# A nanobody against a DarT domain protein

The target is a DarT domain-containing protein from Gammaproteobacteria, possibly a single domain of the full protein. Its site combines a largely charged helical face with a neighboring hydrophobic stretch. The binder is a 118-residue nanobody, numbered sequentially rather than by an antibody scheme. All structures and binding effects here are computed, not measured.

Target sequence: MRDALKKYNVGCLWHFTDKRNVESIKKHGLLSWRELQRIGLAPAVPGGNQWSHDADGLSGVDNYVHLSFNQDNPMLYVAKRDKRIVDHVWLQIDLSVIGAETRYTDNVANKADVQMLDNNSAVATIDFEALFKFLDFRVEGNQERKNAAAKSEILVPVMVGIDKIKGL

Starting nanobody: QVQLVESGGGLVRPGGSLRLSCAASGSTFSRFIFGWYRQAPGKQRELVARIYANGNTYYADSVKGRFTISRDNAKNAVYLQMNSLKPEDTAVYYCNAEDVFNPENDYWGQGTQVTVSS

Backbone model:
Amino acid sequence: MRDALKKYNVGCLWHFTDKRNVESIKKHGLLSWRELQRIGLAPAVPGGNQWSHDADGLSGVDNYVHLSFNQDNPMLYVAKRDKRIVDHVWLQIDLSVIGAETRYTDNVANKADVQMLDNNSAVATIDFEALFKFLDFRVEGNQERKNAAAKSEILVPVMVGIDKIKGL
Amino acid sequence: QVQLVESGGGLVRPGGSLRLSCAASGSTFSRFIFGWYRQAPGKQRELVARIYANGNTYYADSVKGRFTISRDNAKNAVYLQMNSLKPEDTAVYYCNAEDVFNPENDYWGQGTQVTVSS
Repeated sequence: MRDALKKYNVGCLWHFTDKRNVESIKKHGLLSWRELQRIGLAPAVPGGNQWSHDADGLSGVDNYVHLSFNQDNPMLYVAKRDKRIVDHVWLQIDLSVIGAETRYTDNVANKADVQMLDNNSAVATIDFEALFKFLDFRVEGNQERKNAAAKSEILVPVMVGIDKIKGL
Repeated sequence: QVQLVESGGGLVRPGGSLRLSCAASGSTFSRFIFGWYRQAPGKQRELVARIYANGNTYYADSVKGRFTISRDNAKNAVYLQMNSLKPEDTAVYYCNAEDVFNPENDYWGQGTQVTVSS
């Protein structure tokens, strides 16, 4: 995964959340929804970094921190439409969070039939050209391709430490 | 598959100290998240401390500053140093392990009794 991102000059991953969550993140890091419940930490805004707990708790997506490849992830719009996020912030996440345990999706992680990909499967499946390169929307299908790629997610199990979050 | 065996429990006077140990079997110790839980009679089991694969720690408010969780990857062991023990710390203490590759799977030890009494 890191070698694929290096080819596209990707410097970081991204996480969107509500500004009201920033103080908790400074203190505890980014925790999965399940980890927040386990330690009894009430989130200020439950719709931020762990908002997918309703989709499938048995599949374990609620025990992952959800990251975006870029700032075009459509789930921010969904979170604002559903009034879970009022004032958003994009956090920059160090690429060193990517390890052997990292999982990926080529669609929004809360989709009922989404399959988690490992590093090798994700490198073969995720549309990096559509994520990181210019696509001319005058070409038929390029806007749909770009929008589909933007749904891709990085899943880091349980926690992202504060030392991996730039500027906090 | 992981097996967890706790040890180091016992009877101690208030203000005393104990060190709990959790021996973990398995070749993948370094990727696990470990925790100590406790359960007093008639109470719900509660989280006491966690140690993440990256070394970060969490403590319940009731034990902060008194308890220290640590791990030794070379010995496949997790520890809970308990200082300034109080009667309300009396419980069965359980070691827990979570596999970050399979975060739905928890492993539990059988528990070790800690009794803090005059």

Each variant is made from, and compared with, the running best, initially the starting nanobody.

## CDR2 and the CDR3 proline

N56K+P103R replaces binder Asn56, which rests on target Met159, and Pro103, which lies against target Asn63 and Tyr64. Taken together, the mutations appear to disfavor predicted binding. No reliable pose emerges. Both add long, positive side chains, and their effects cannot be separated.

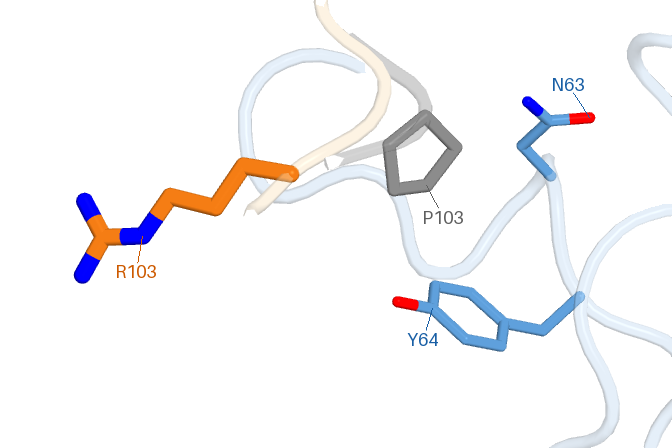
P103R overlaid on the earlier pose near target Asn63 and Tyr64, with the old side chain gray, the new one orange and target residues blue. Dashes in these pictures mark polar contacts in a single prediction; the text counts only contacts that most of the models share.

Y52L changes a CDR2 tyrosine that hydrogen-bonds to target Glu35 and packs against Glu35, Val158 and Met159. Predicted binding goes down, and the binder's placement becomes uncertain. Leucine lacks both hydroxyl and ring, so it probably cannot serve the polar and hydrophobic neighbors at once.

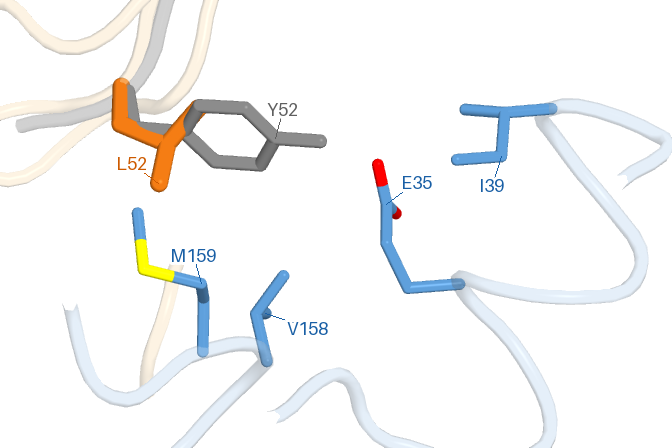
Y52L overlaid on the earlier pose near target Glu35, Val158 and Met159.

P103S alters only the proline beside target Asn63 and Tyr64. The modelled complex binds less tightly than the running best and has no dependable pose. Proline restricts the backbone, so serine may leave CDR3 too flexible.

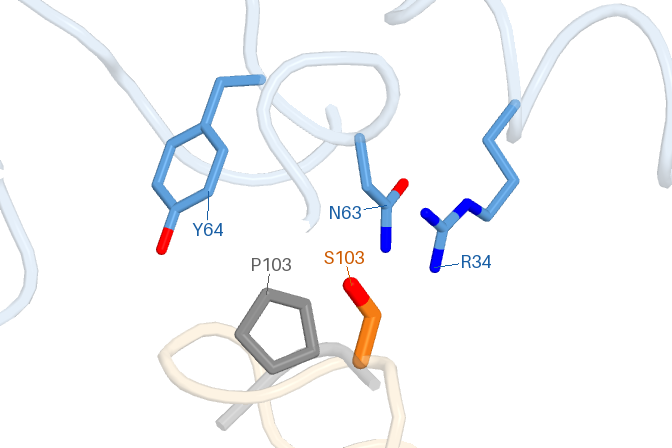
P103S overlaid on the earlier pose near target Arg34, Asn63 and Tyr64.

P103L puts a larger hydrophobic residue at the same spot. Predicted affinity declines from the running best, again without a settled pose. Hydrophobicity alone seems not to replace the proline ring.

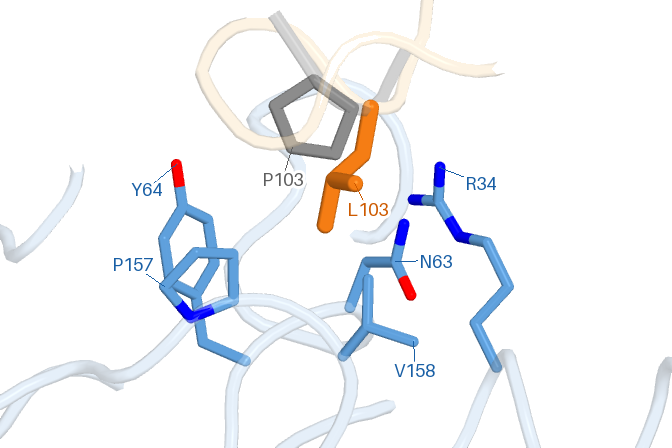
P103L overlaid on the earlier pose near target Arg34, Asn63 and Tyr64.

## CDR3 and the CDR2 aromatics

F101L replaces the CDR3 phenylalanine touching target Ala100 and Glu101. On its own, it appears to favor predicted binding, and it is carried forward. Leucine keeps only the Glu101 contact. Elsewhere, binder Glu98 loses its hydrogen bond to target Asn63, the backbone of binder Val100 gains one, and binder Pro103 reaches target Arg34. The smaller side chain may let the loop seat better.

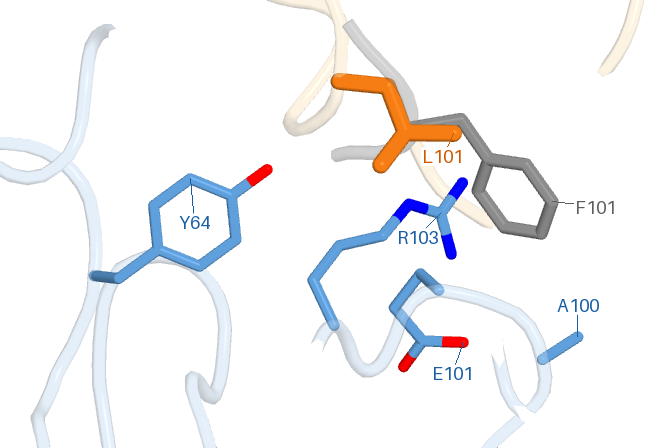
F101L with target Tyr64, Ala100, Glu101 and Arg103.

Y52W+L101W enlarges binder Tyr52, on target Glu35, Val158 and Met159, and Leu101, on target Glu101. Predicted binding falls sharply, and no trustworthy pose remains. Either tryptophan could be too bulky, and the first also removes the hydroxyl that bonds to Glu35.

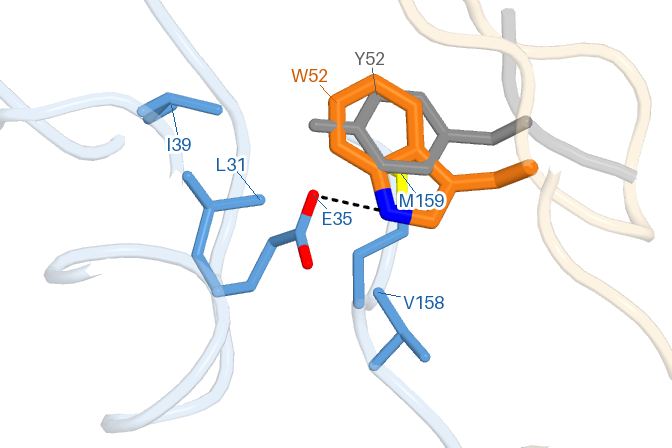
Y52W with target Glu35, Val158 and Met159.

E104W replaces the CDR3 glutamate that forms a salt bridge with target Arg34. The complex is expected to bind far less tightly than the running best, and its arrangement is unresolved. Losing the charge pair, adding a large ring, or both could be responsible.

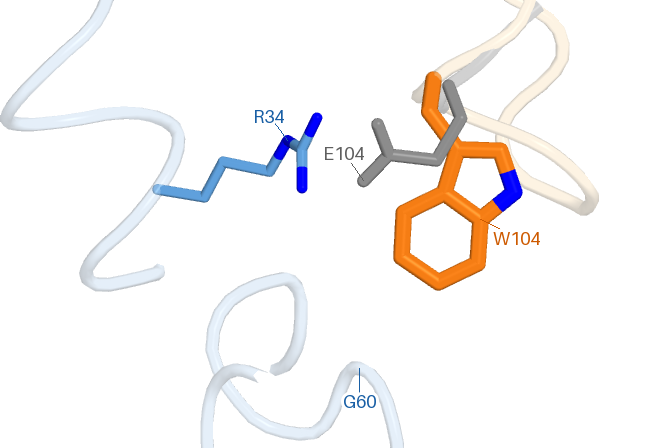
E104W overlaid on the earlier pose near target Arg34 and Gly60.

Y58F+V100I changes binder Tyr58, which touches target His28 and Ile39 and hydrogen-bonds to the Ile39 backbone, and Val100, which packs on target Pro157 and Val158 and bonds to Asn63. Predicted affinity improves on the running best, and both mutations are kept. Phe58 retains only the Ile39 packing, while Ile100 keeps valine's contacts and adds target Glu101. Fuller packing may outweigh the lost hydrogen bond, though neither mutation is tested alone.

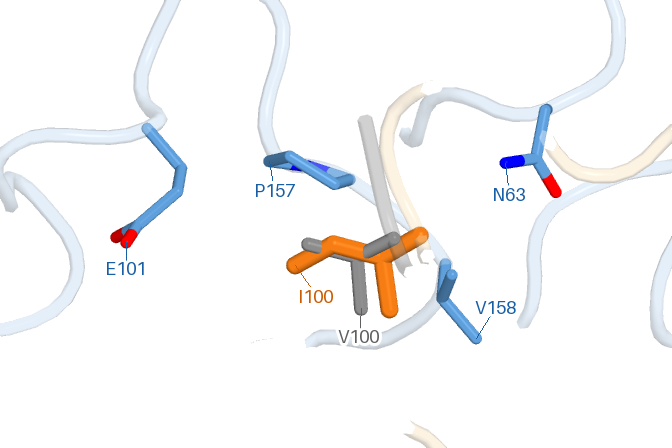
V100I with target Asn63, Glu101, Pro157 and Val158.

P103S returns in this new background, where the proline sits against target Arg34 and Asn63. Taken alone, it appears to strongly disfavor predicted binding. Serine hydrogen-bonds to Arg34, but the proline's packing goes, as does the backbone bond from binder Ile100 to target Asn63. This supports a role for proline in shaping the loop.

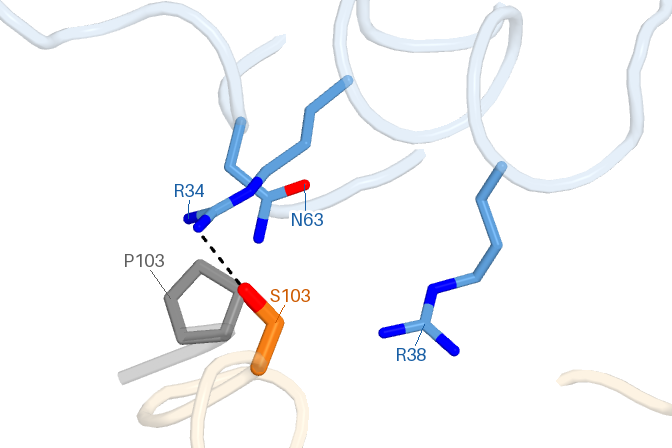
P103S with target Arg34, Arg38 and Asn63.

E98D+P103W shortens binder Glu98, which pairs with target Arg38 close to the like-charged Glu35, and replaces Pro103 on target Arg34 and Asn63. Modelled binding drops steeply. Asp98 keeps the salt bridge, and Trp103 adds target Gly60 to the proline's contacts, yet binder Ile100 again loses its bond to Asn63. The proline's removal is the likelier cause, although aspartate may contribute.

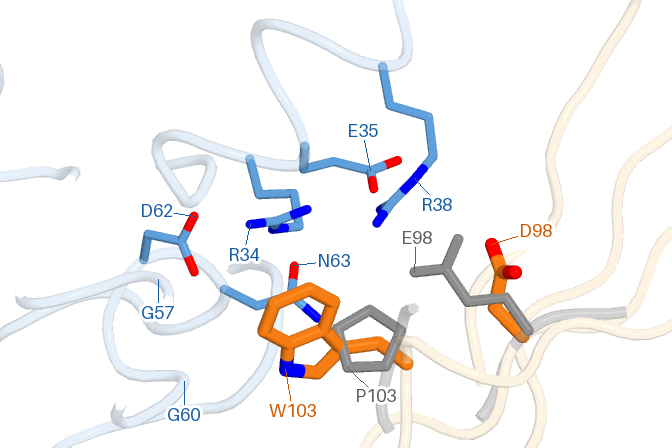
E98D+P103W with target Arg34, Arg38, Gly60 and Asn63.

## CDR1 and the flanks of the interface

S30R changes a CDR1 serine with no persistent target contact. The modelled complex binds about as tightly as the running best, so the mutation is not kept. Arginine finds no lasting partner either, which probably explains the indifference.

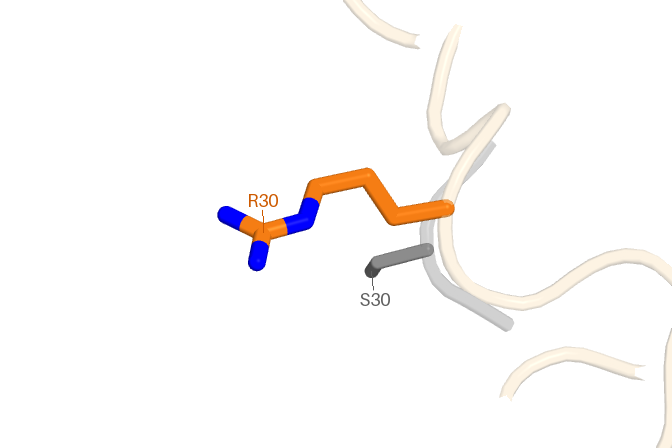
S30R, with no target residue close enough to draw.

R50Q+N56L replaces binder Arg50, which forms a salt bridge with target Glu35 while lying against Arg38, and Asn56, on target Met159. Predicted affinity shows a large decline from the running best, with no convincing pose. The lost salt bridge is a plausible cause, but the other variant that changes Asn56 also does poorly.

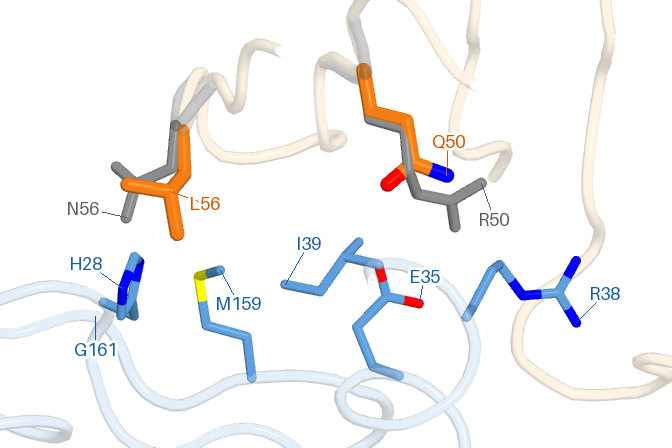
R50Q+N56L overlaid on the earlier pose near target Glu35, Arg38 and Met159.

F58V+L101I alters binder Phe58, on target Ile39, and Leu101, on target Glu101. Together they appear to strongly disfavor predicted binding, and the pose becomes unreliable. Valine may be too short to cover Ile39, or isoleucine's branching near the backbone may disturb CDR3.

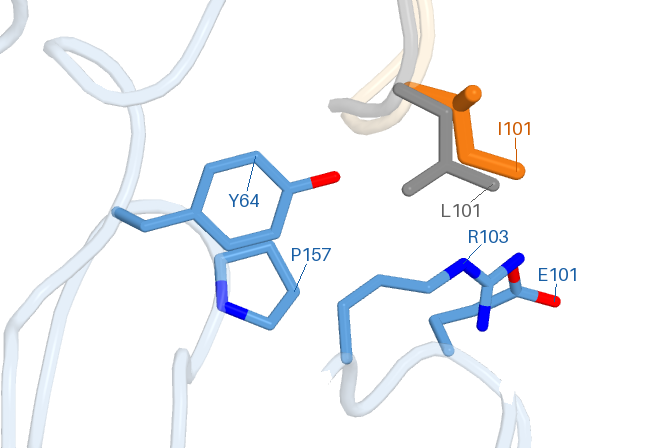
L101I with target Tyr64, Glu101, Arg103 and Pro157.

I33V trims the CDR1 isoleucine resting on target Val158. Computed binding goes up, and this variant becomes the running best. Valine touches the same residue, so the contacts do not explain the gain.

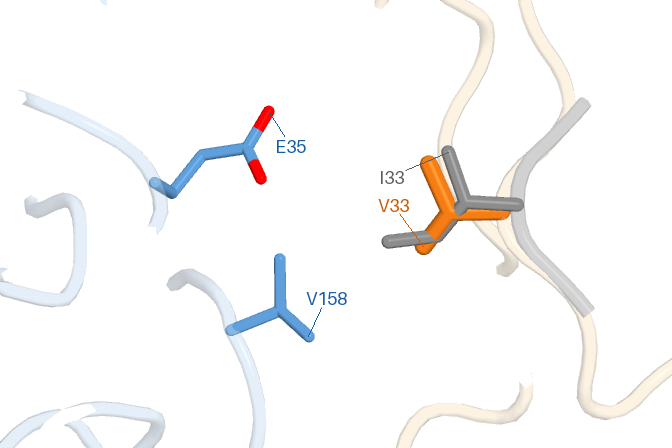
I33V with target Glu35 and Val158.

## The charged face and hydrophobic contacts

E98D+P103W is now applied with Val33 in place, again changing the binder glutamate paired with target Arg38 and the proline on target Arg34 and Asn63. The complex is predicted to bind much less tightly than the running best. This time no clear pose forms, consistent with the loop needing its proline.

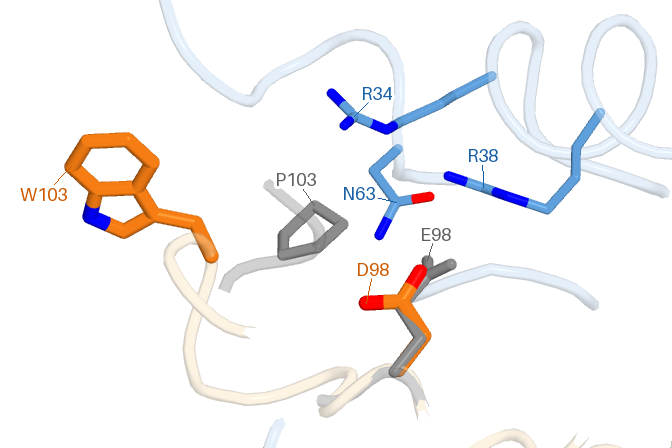
E98D+P103W overlaid on the earlier pose near target Arg34, Arg38 and Asn63.

A53T+D106R changes a CDR2 alanine and a CDR3 aspartate, neither in steady contact with the target. Predicted affinity improves over the running best, and both are retained. Thr53 still makes no stable contact, while Arg106 lies against target Arg38 despite their like charges. Arginines can stack, which might help here, but the gain cannot be assigned to either mutation.

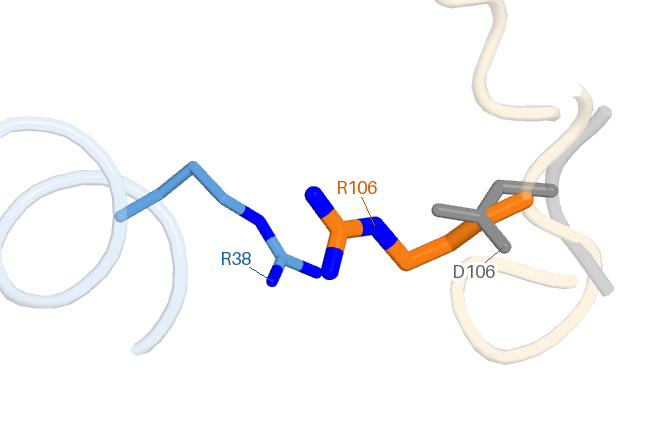
D106R with target Arg38.

V33T+F58E replaces binder Val33, on target Val158, and Phe58, which now touches target His28 as well as Ile39. Jointly they appear to disfavor predicted binding severely, leaving no credible pose. Both put polar groups against hydrophobic side chains, which is probably costly.

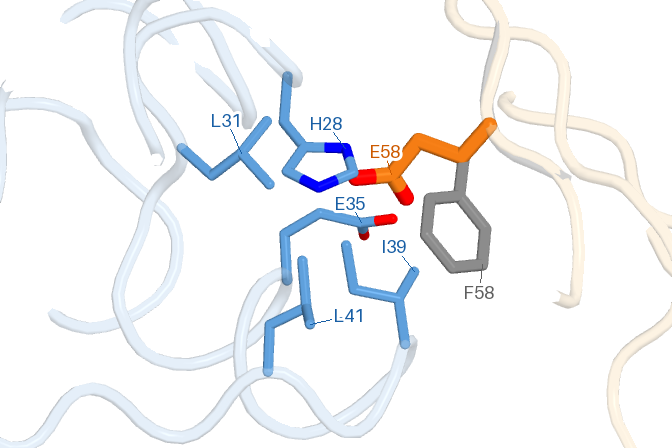
F58E overlaid on the earlier pose near target His28, Glu35 and Ile39.

## The resulting interface

The best design overall carries I33V+A53T+Y58F+V100I+F101L+D106R. It is predicted to bind far better than the starting nanobody, with a confidently modelled interface.

Final nanobody: QVQLVESGGGLVRPGGSLRLSCAASGSTFSRFVFGWYRQAPGKQRELVARIYTNGNTFYADSVKGRFTISRDNAKNAVYLQMNSLKPEDTAVYYCNAEDILNPENRYWGQGTQVTVSS

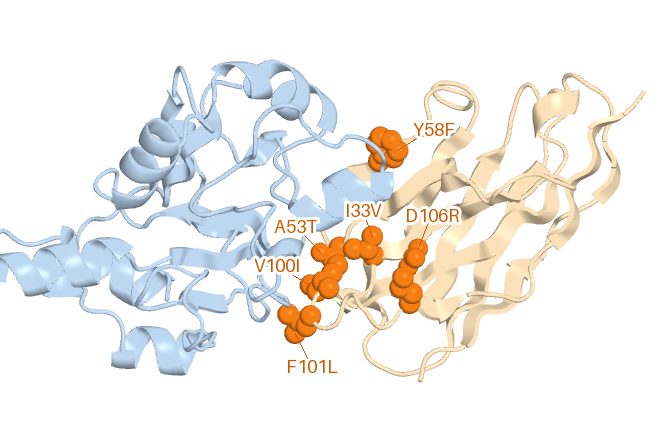
The final complex, with the target pale blue, the binder pale orange and side chains that differ from the start as orange spheres.

On the target's helical face, the predictions favor complementary charges: binder Arg50 with Glu35, and binder Glu98 with Arg38. Binder Tyr52 links Glu35 to the target's hydrophobic Val158 and Met159, and seems to need its particular shape and hydroxyl.

The hydrophobic contacts favor nonpolar partners of fitting size: binder Val33 on Val158, Ile100 on Pro157 and Val158, and Phe58 with framework Leu47 on Ile39. In CDR3, the models prefer leucine to phenylalanine at 101, and proline at 103 to every alternative tried, probably because it helps hold the Ile100 backbone against target Asn63. Binder position 30 tolerates arginine, while Thr53 and Arg106 are supported only as a pair.

The predictions argue against replacing binder Pro103 or Tyr52, and against tryptophan in place of Glu104, even though that glutamate's salt bridge is not a steady contact in the final model. Less certainly, since the evidence comes from paired mutations, they disfavor changing Arg50 or Asn56, tryptophan or isoleucine at 101, a small side chain at 58, and polar residues at 33 or 58.